The target is a C40 family peptidase from Limnohabitans radicicola, possibly a single domain of it: MKVTADDVVRTARSWLGTPYHHQGRLKGVGVDCAGLLVGVAQELGLSDFDVMGYTMRPDGESLRRHCDMQMKSITREELAAGDVLLFTFDAHPGHLGILSTPEHLIHAYLPRRKVVEHGMDAWWWAQAAGFYRFPGVH

The starting binder is a nanobody, numbered sequentially along its chain: QVQLQESGGGLVQAGGSLRLSCAASGTDFIFDNMGWYRQAPGKERELVAGINVDGVTAYADSVKSRFTISRDNAKNTVYLQMNSLKPEDTAVYYCAASLYDISGKSYWGQGTQVTVSS

The two are predicted to dock like this:
Amino acid sequence: MKVTADDVVRTARSWLGTPYHHQGRLKGVGVDCAGLLVGVAQELGLSDFDVMGYTMRPDGESLRRHCDMQMKSITREELAAGDVLLFTFDAHPGHLGILSTPEHLIHAYLPRRKVVEHGMDAWWWAQAAGFYRFPGVH
Amino acid sequence: QVQLQESGGGLVQAGGSLRLSCAASGTDFIFDNMGWYRQAPGKERELVAGINVDGVTAYADSVKSRFTISRDNAKNTVYLQMNSLKPEDTAVYYCAASLYDISGKSYWGQGTQVTVSS
């Protein structure tokens, strides 16, 4: 079975409106930023261990380390729809989202209390600290 | 109709300070992101500083430690305190604000000129 970038975007969009819940993993019920990635990957059969591993457990592990271990690190020039962005904020925990078009982001976003899709502006690009592709896509 | 209006620009000597303000009108909603961009002649517009609804900031490397962005959500206003100004800071400064909806719509001000002389 071949998973495309379009499959990733379509699956991510099926989560839109899911309420934000810390450590949540249930579509329509509750999800956090890492849980969205885990949920999308699980629905598409792209990852078996990392989805089950609950890699975003609070005991001090960084989001970057988990992304590096579980996905292909790519360059900004390689970044395309269906790919994952890691964001780092000053003094705040990291954040994750899925690029739905070259200029749009899908993510579980606490200030909006749900999974949303919106345009990337320069503020979001300035916070981008890592670019990743799900294993087995395309 | 939503309008963003910048103020506070002008001519200042190198080493000086200016404070820019940008007030939003024509709306009841609080923007998700607000920020300042600048464009010098012959250059592309660039982010100077941005701030989200919770006060999380981002700065261009060239202005870190010299510029401070802040916002007053009750007044729907964003500010840029510019200290230790240099001639290379000369540009038109634009206020921008974003709502996170499906349209991804951004609103822009008309711009205010900042000129830093040596």

All structures here are computed models, and all binding outcomes are predictions rather than measurements.

Compare the Tyr59Thr variant with the starting design: which is predicted to bind more tightly? The variant, by far, and it becomes the reference, the design to beat. In CDR2, tyrosine makes no steady contact, whereas threonine hydrogen-bonds to the target's Asp90 through both backbone and side chain. The shorter residue probably fits better against this loop, though contacts also shift around the target's Trp123.

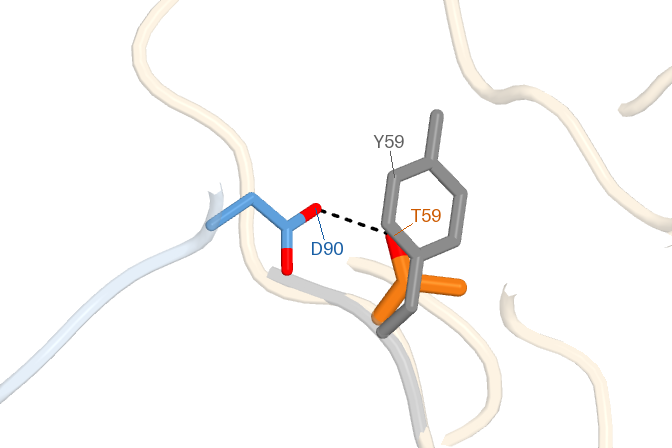
Tyr59Thr beside the target's Asp90, with the old binder laid onto the new pose, the old side chain gray, the new one orange and target residues blue. Here and below, any dashes link polar atoms that lie close in one sampled model; a bond that most other predictions lack is treated as absent in the text.

What would you expect Asp54Gly + Thr57Pro to do to binding? Probably weaken it greatly. Glycine gives up packing on the target's Pro111. Proline, lacking both a backbone NH and a hydroxyl, loses Thr57's hydrogen bonds to the target's Asp90. Either CDR2 loss could be responsible.

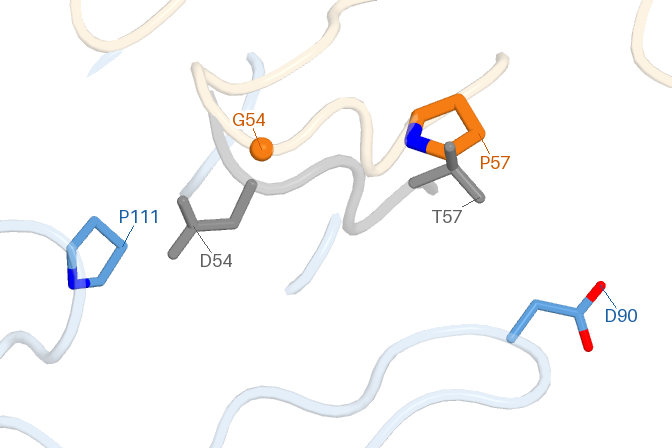
Asp54Gly + Thr57Pro with the target's Asp90 and Pro111.

Does Thr57Ile give better predicted affinity than the reference has? No, much poorer. Isoleucine makes no steady contact, and the binder's Thr59 also loses its backbone bond to the target's Asp90. In this setting, the hydroxyl seems to help hold CDR2 in place.

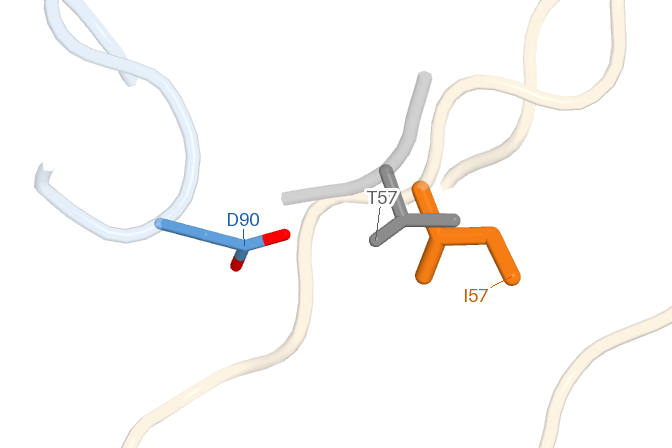
Thr57Ile with the target's Asp90.

How does the Tyr100Pro variant compare with the reference in predicted affinity? It falls short. This CDR3 tyrosine packs on the target's Tyr109, His118, Asp121 and Trp124, and hydrogen-bonds to Arg112, Asp121 and Trp124. Proline keeps only the His118 packing, which likely explains the decline.

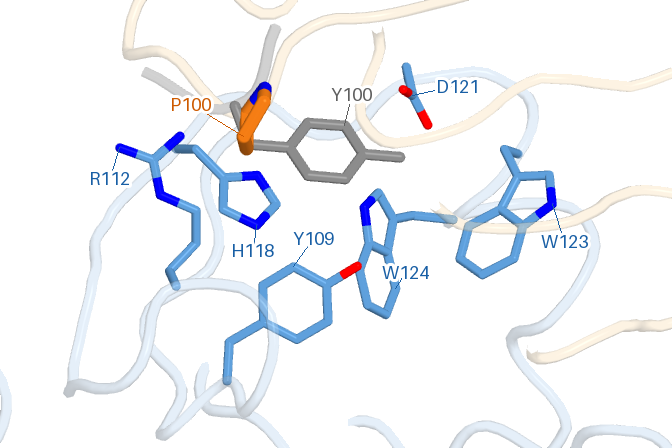
Tyr100Pro with the target's Tyr109, Arg112, His118, Asp121 and Trp124.

For Asn52Pro + Thr59Asp + Ser98Ile + Tyr100Phe, which way does predicted binding move? Sharply downward, with no reliable docking. The replacements remove hydroxyls that bond to the target's Asp90, Asp121 and Trp124, and may put like charges together at Asp90. No single one can be blamed.

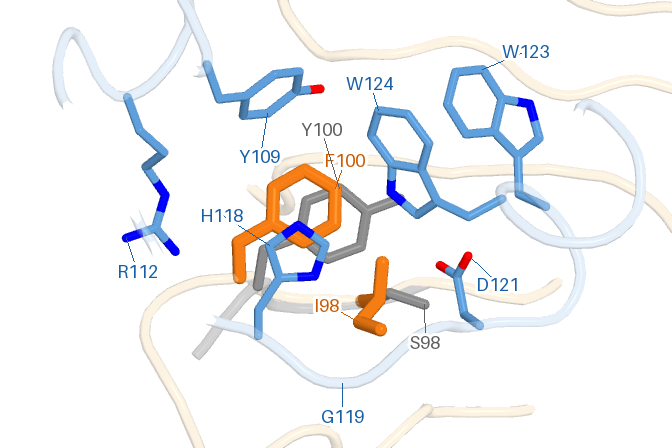
Ser98Ile and Tyr100Phe on the earlier design's pose, near the target's Tyr109, Asp121 and Trp124.

Which is predicted to bind more tightly, Asn33Phe + Val56Met or the reference? The reference, by a wide margin. Its Asn33, in CDR1, rests on the target's Trp123, and its Val56, in CDR2, on Phe89. Larger side chains may crowd these spots, but the variant's placement is too uncertain to tell.

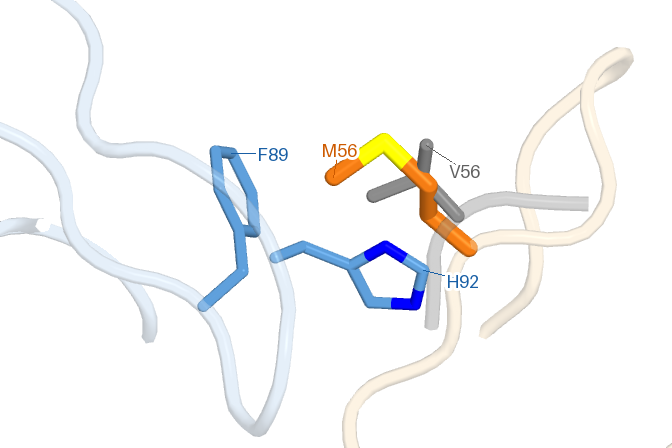
Val56Met with the target's Phe89 and His92.

What should Asn33Leu alone do to binding? Probably weaken it severely; again, no dependable complex emerges. Leucine is close to asparagine in size, so the spot beside the target's Trp123 appears to need the polar amide.

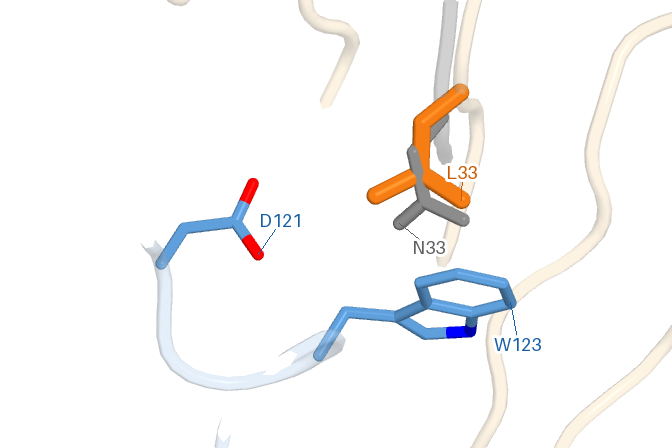
Asn33Leu with the target's Asp121 and Trp123.

Does Val56Leu + Thr57Val improve predicted affinity? No, it is poorer. Leucine still packs on the target's Phe89, and valine keeps the backbone bond to Asp90. The side-chain bond to Asp90 disappears with threonine's hydroxyl, a plausible cause, though not an isolated one.

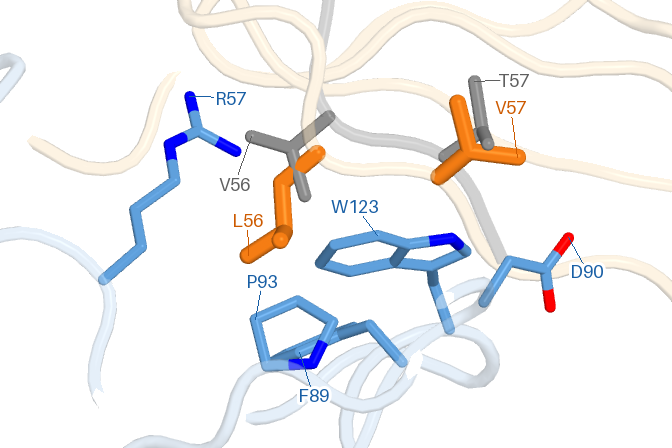
Val56Leu + Thr57Val with the target's Phe89 and Asp90.

How does Asn52Leu + Val56Ile + Ser98Tyr + Tyr100Leu compare in modelled affinity? It falls far short of the reference. Leu52 gains packing on the target's Trp123, Ile56 adds the target's Arg57, and Tyr98 bonds to the backbone of Gly119. These gains may not repay CDR3's lost hydrogen bonds to the target's Asp121 and Trp124.

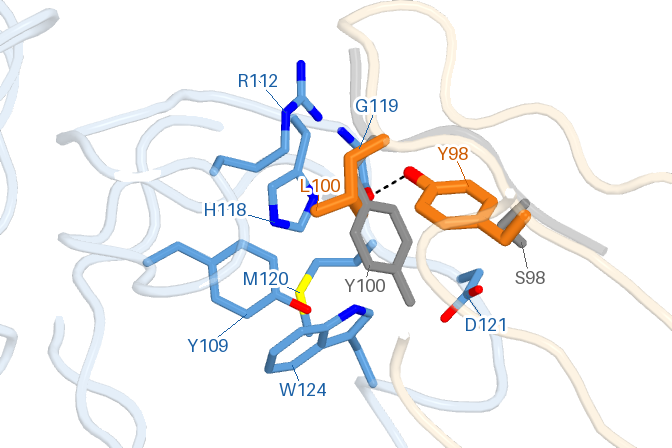
Ser98Tyr and Tyr100Leu with the target's Gly119, Asp121 and Trp124.

For Asn33Ala + Val56Ile + Thr59Tyr + Ser98Arg, what is the direction of any predicted change? Steeply downward, without a trustworthy pose. The variant undoes the helpful Thr59, removes the Asn33 amide, and puts a long arginine where serine bonds to the target's Asp121. Their separate effects are unknown.

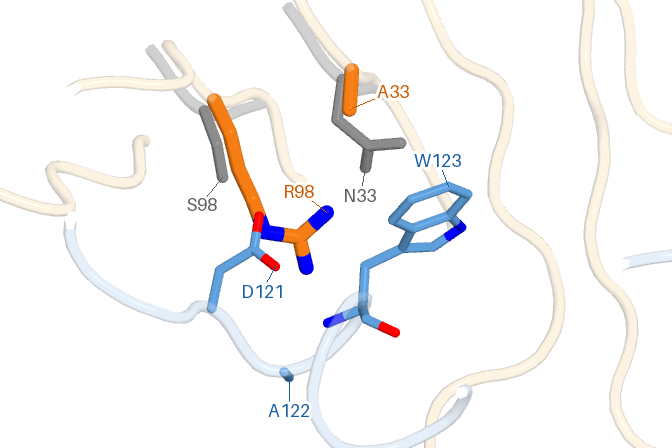
Asn33Ala and Ser98Arg on the earlier design's pose, near the target's Asp121 and Trp123.

Compare Asn52Ser + Ala58Leu with the reference: which should bind more tightly? The reference. Ser52 gains contact with the target's Trp123, and Leu58 touches Trp123 and Gln127 as alanine does. However, the binder's framework residues Tyr37 and Leu47 lose their hold on Trp123, suggesting a less favorable seating against that helix.

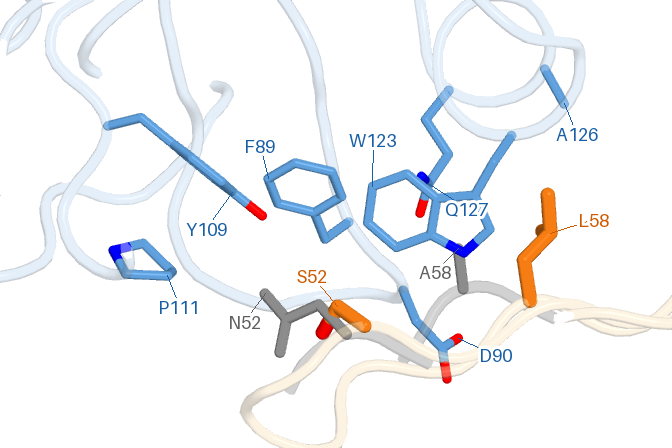
Asn52Ser + Ala58Leu with the target's Trp123, Ala126 and Gln127.

What would you expect Ala58Lys to do to binding? Probably nothing, so the reference stays. Lysine keeps this CDR2 position's packing on the target's Trp123 and Gln127 and adds Phe89. There seems to be room for a flexible chain, but its charge finds no partner.

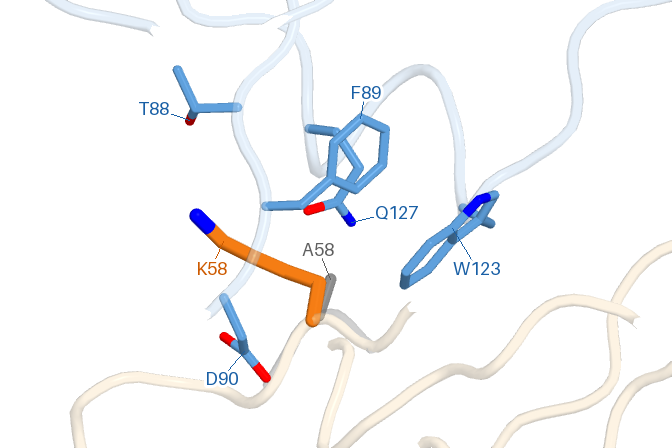
Ala58Lys with the target's Phe89, Trp123 and Gln127.

Does Asp32Asn give better computed affinity? No, far poorer, and the binder cannot be placed with confidence. This CDR1 aspartate forms a salt bridge with the target's Arg112. Asparagine has nearly the same shape but is neutral, so the charge is probably what matters.

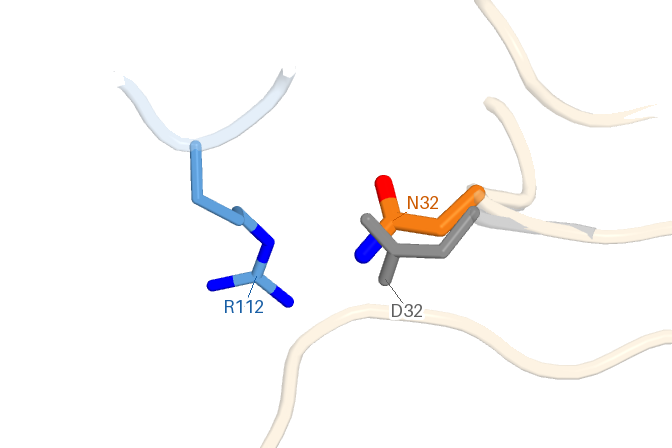
Asp32Asn on the earlier design's pose, beside the target's Arg112.

How does Asn52Gln + Tyr100Pro compare in predicted affinity? It outperforms the reference and takes its place. Asn52 only grazes the target's Tyr109 and Pro111, whereas the longer glutamine packs on Trp123. Pro100 now lies against the target's Tyr109, Arg112 and His118, while the binder's Asp32 and Asn33 gain hydrogen bonds to Tyr109 and Trp123, respectively. Since Tyr100Pro alone loses ground, Gln52 makes the difference here, perhaps by reseating the loops.

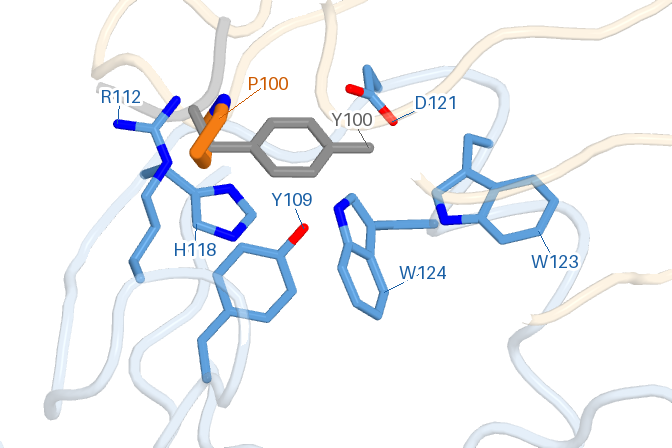
Tyr100Pro with the target's Tyr109, Arg112, His118 and Trp123.

For Gly50Ser + Asp101Glu, which way does modelled binding go? Far downward, leaving no credible pose. In the reference, CDR2's Gly50 skims the target's Trp123, and CDR3's Asp101 pairs backbone to backbone with Gly119. Both replacements add bulk, and either might disturb the fit.

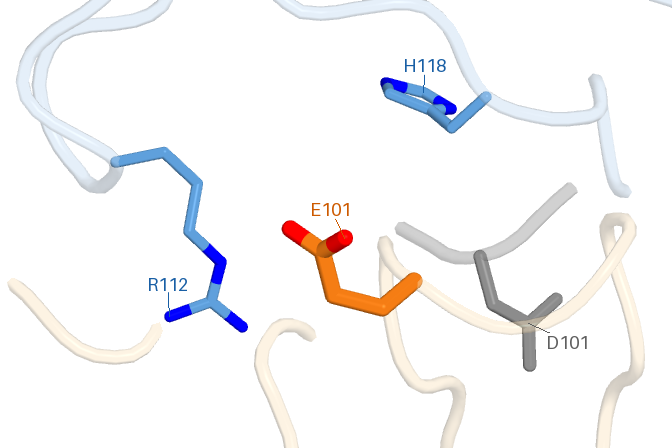
Asp101Glu with the target's Arg112 and His118.

Which is predicted to bind more tightly, Ile102His or the reference? Neither; they look equivalent, and the reference stays. Both CDR3 residues pack on the target's His104 and bond to it through their backbone. Histidine adds a side-chain hydrogen bond, which may only repay the cost of shedding water.

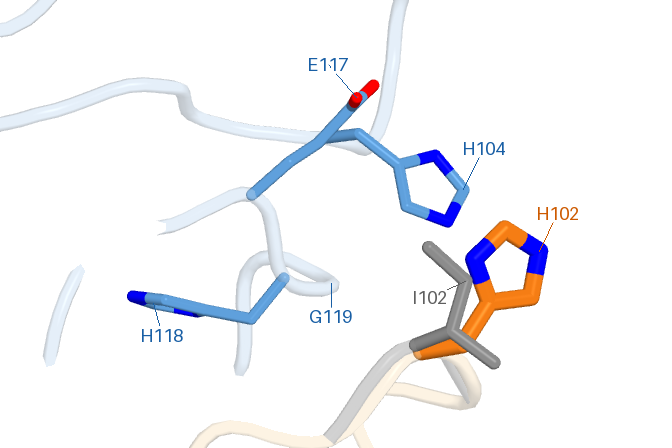
Ile102His with the target's His104.

What would you expect of Val56Ile + Thr57Ile + Leu99Ile + Ser106Thr? Probably stronger binding, and this variant becomes the reference. Ile56 keeps the packing on the target's Phe89 and His92, and Ile99, like leucine, hardly meets the target. Thr106 in CDR3 newly packs on the target's Ala122 and bonds to its backbone. Ile57 loses the side-chain bond to Asp90 but, unlike in the lone Thr57Ile variant, keeps the backbone pairing. Its effect seems to depend on its surroundings, and no one replacement can take the credit.

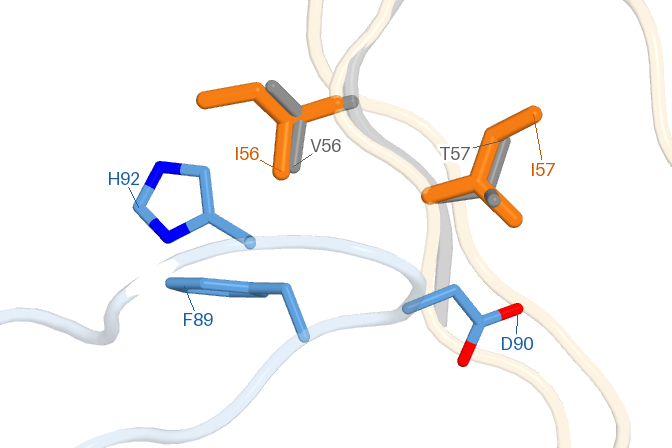
Val56Ile and Thr57Ile with the target's Phe89, Asp90 and His92.

Does Asp32Gly + Asn33Val + Gln52Tyr + Ala58Asp improve predicted affinity? No, it is far poorer, with no convincing complex. The variant removes the charge facing the target's Arg112 and the amides bonding to Trp123, and it places an acid against Phe89 and Trp123. Any of these could hurt.

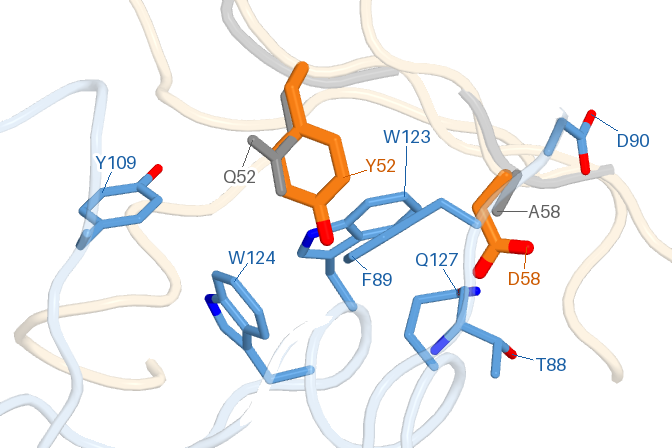
Gln52Tyr and Ala58Asp on the earlier design's pose, near the target's Phe89, Asp90 and Trp123.

The best design carries Asn52Gln + Val56Ile + Thr57Ile + Tyr59Thr + Leu99Ile + Tyr100Pro + Ser106Thr. It has a confidently modelled interface and is predicted to bind far better than the start: QVQLQESGGGLVQAGGSLRLSCAASGTDFIFDNMGWYRQAPGKERELVAGIQVDGIIATADSVKSRFTISRDNAKNTVYLQMNSLKPEDTAVYYCAASIPDISGKTYWGQGTQVTVSS

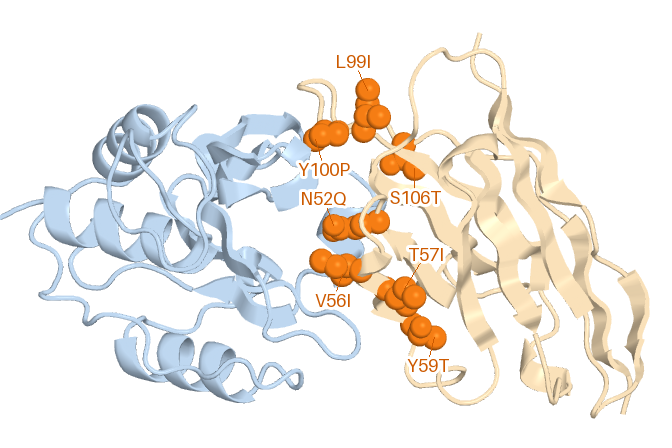
The whole final complex, with the target pale blue, the binder pale orange and side chains that differ from the start as orange spheres.

For this target, the predictions favor a negative charge at binder position 32, facing the target's Arg112, and amides at 33 and 52, against Trp123. At the target's Phe89 and Asp90, they favor a branched hydrophobic residue at binder position 56, backbone pairing at 57 and threonine at 59, supported by a salt bridge from the binder's Lys64.

In CDR3, the favored design has small hydroxyl side chains at 98 and 106 for the target's Asp121 and Ala122, and backbone bonds from 101 and 102 to Gly119 and His104. Framework residues Tyr37, Leu47 and Trp108 cover the target's helix at Ala122 and Ala126. Binder positions 58 and 102 tolerate lysine and histidine, respectively, without gain.

The predictions argue against neutralizing the binder's Asp32, making position 33 hydrophobic or breaking the backbone pairing with the target's Asp90. Pro100 and Ile57 are unfavorable alone yet belong to the best design, so each is worth considering only with the replacements that accompany it there.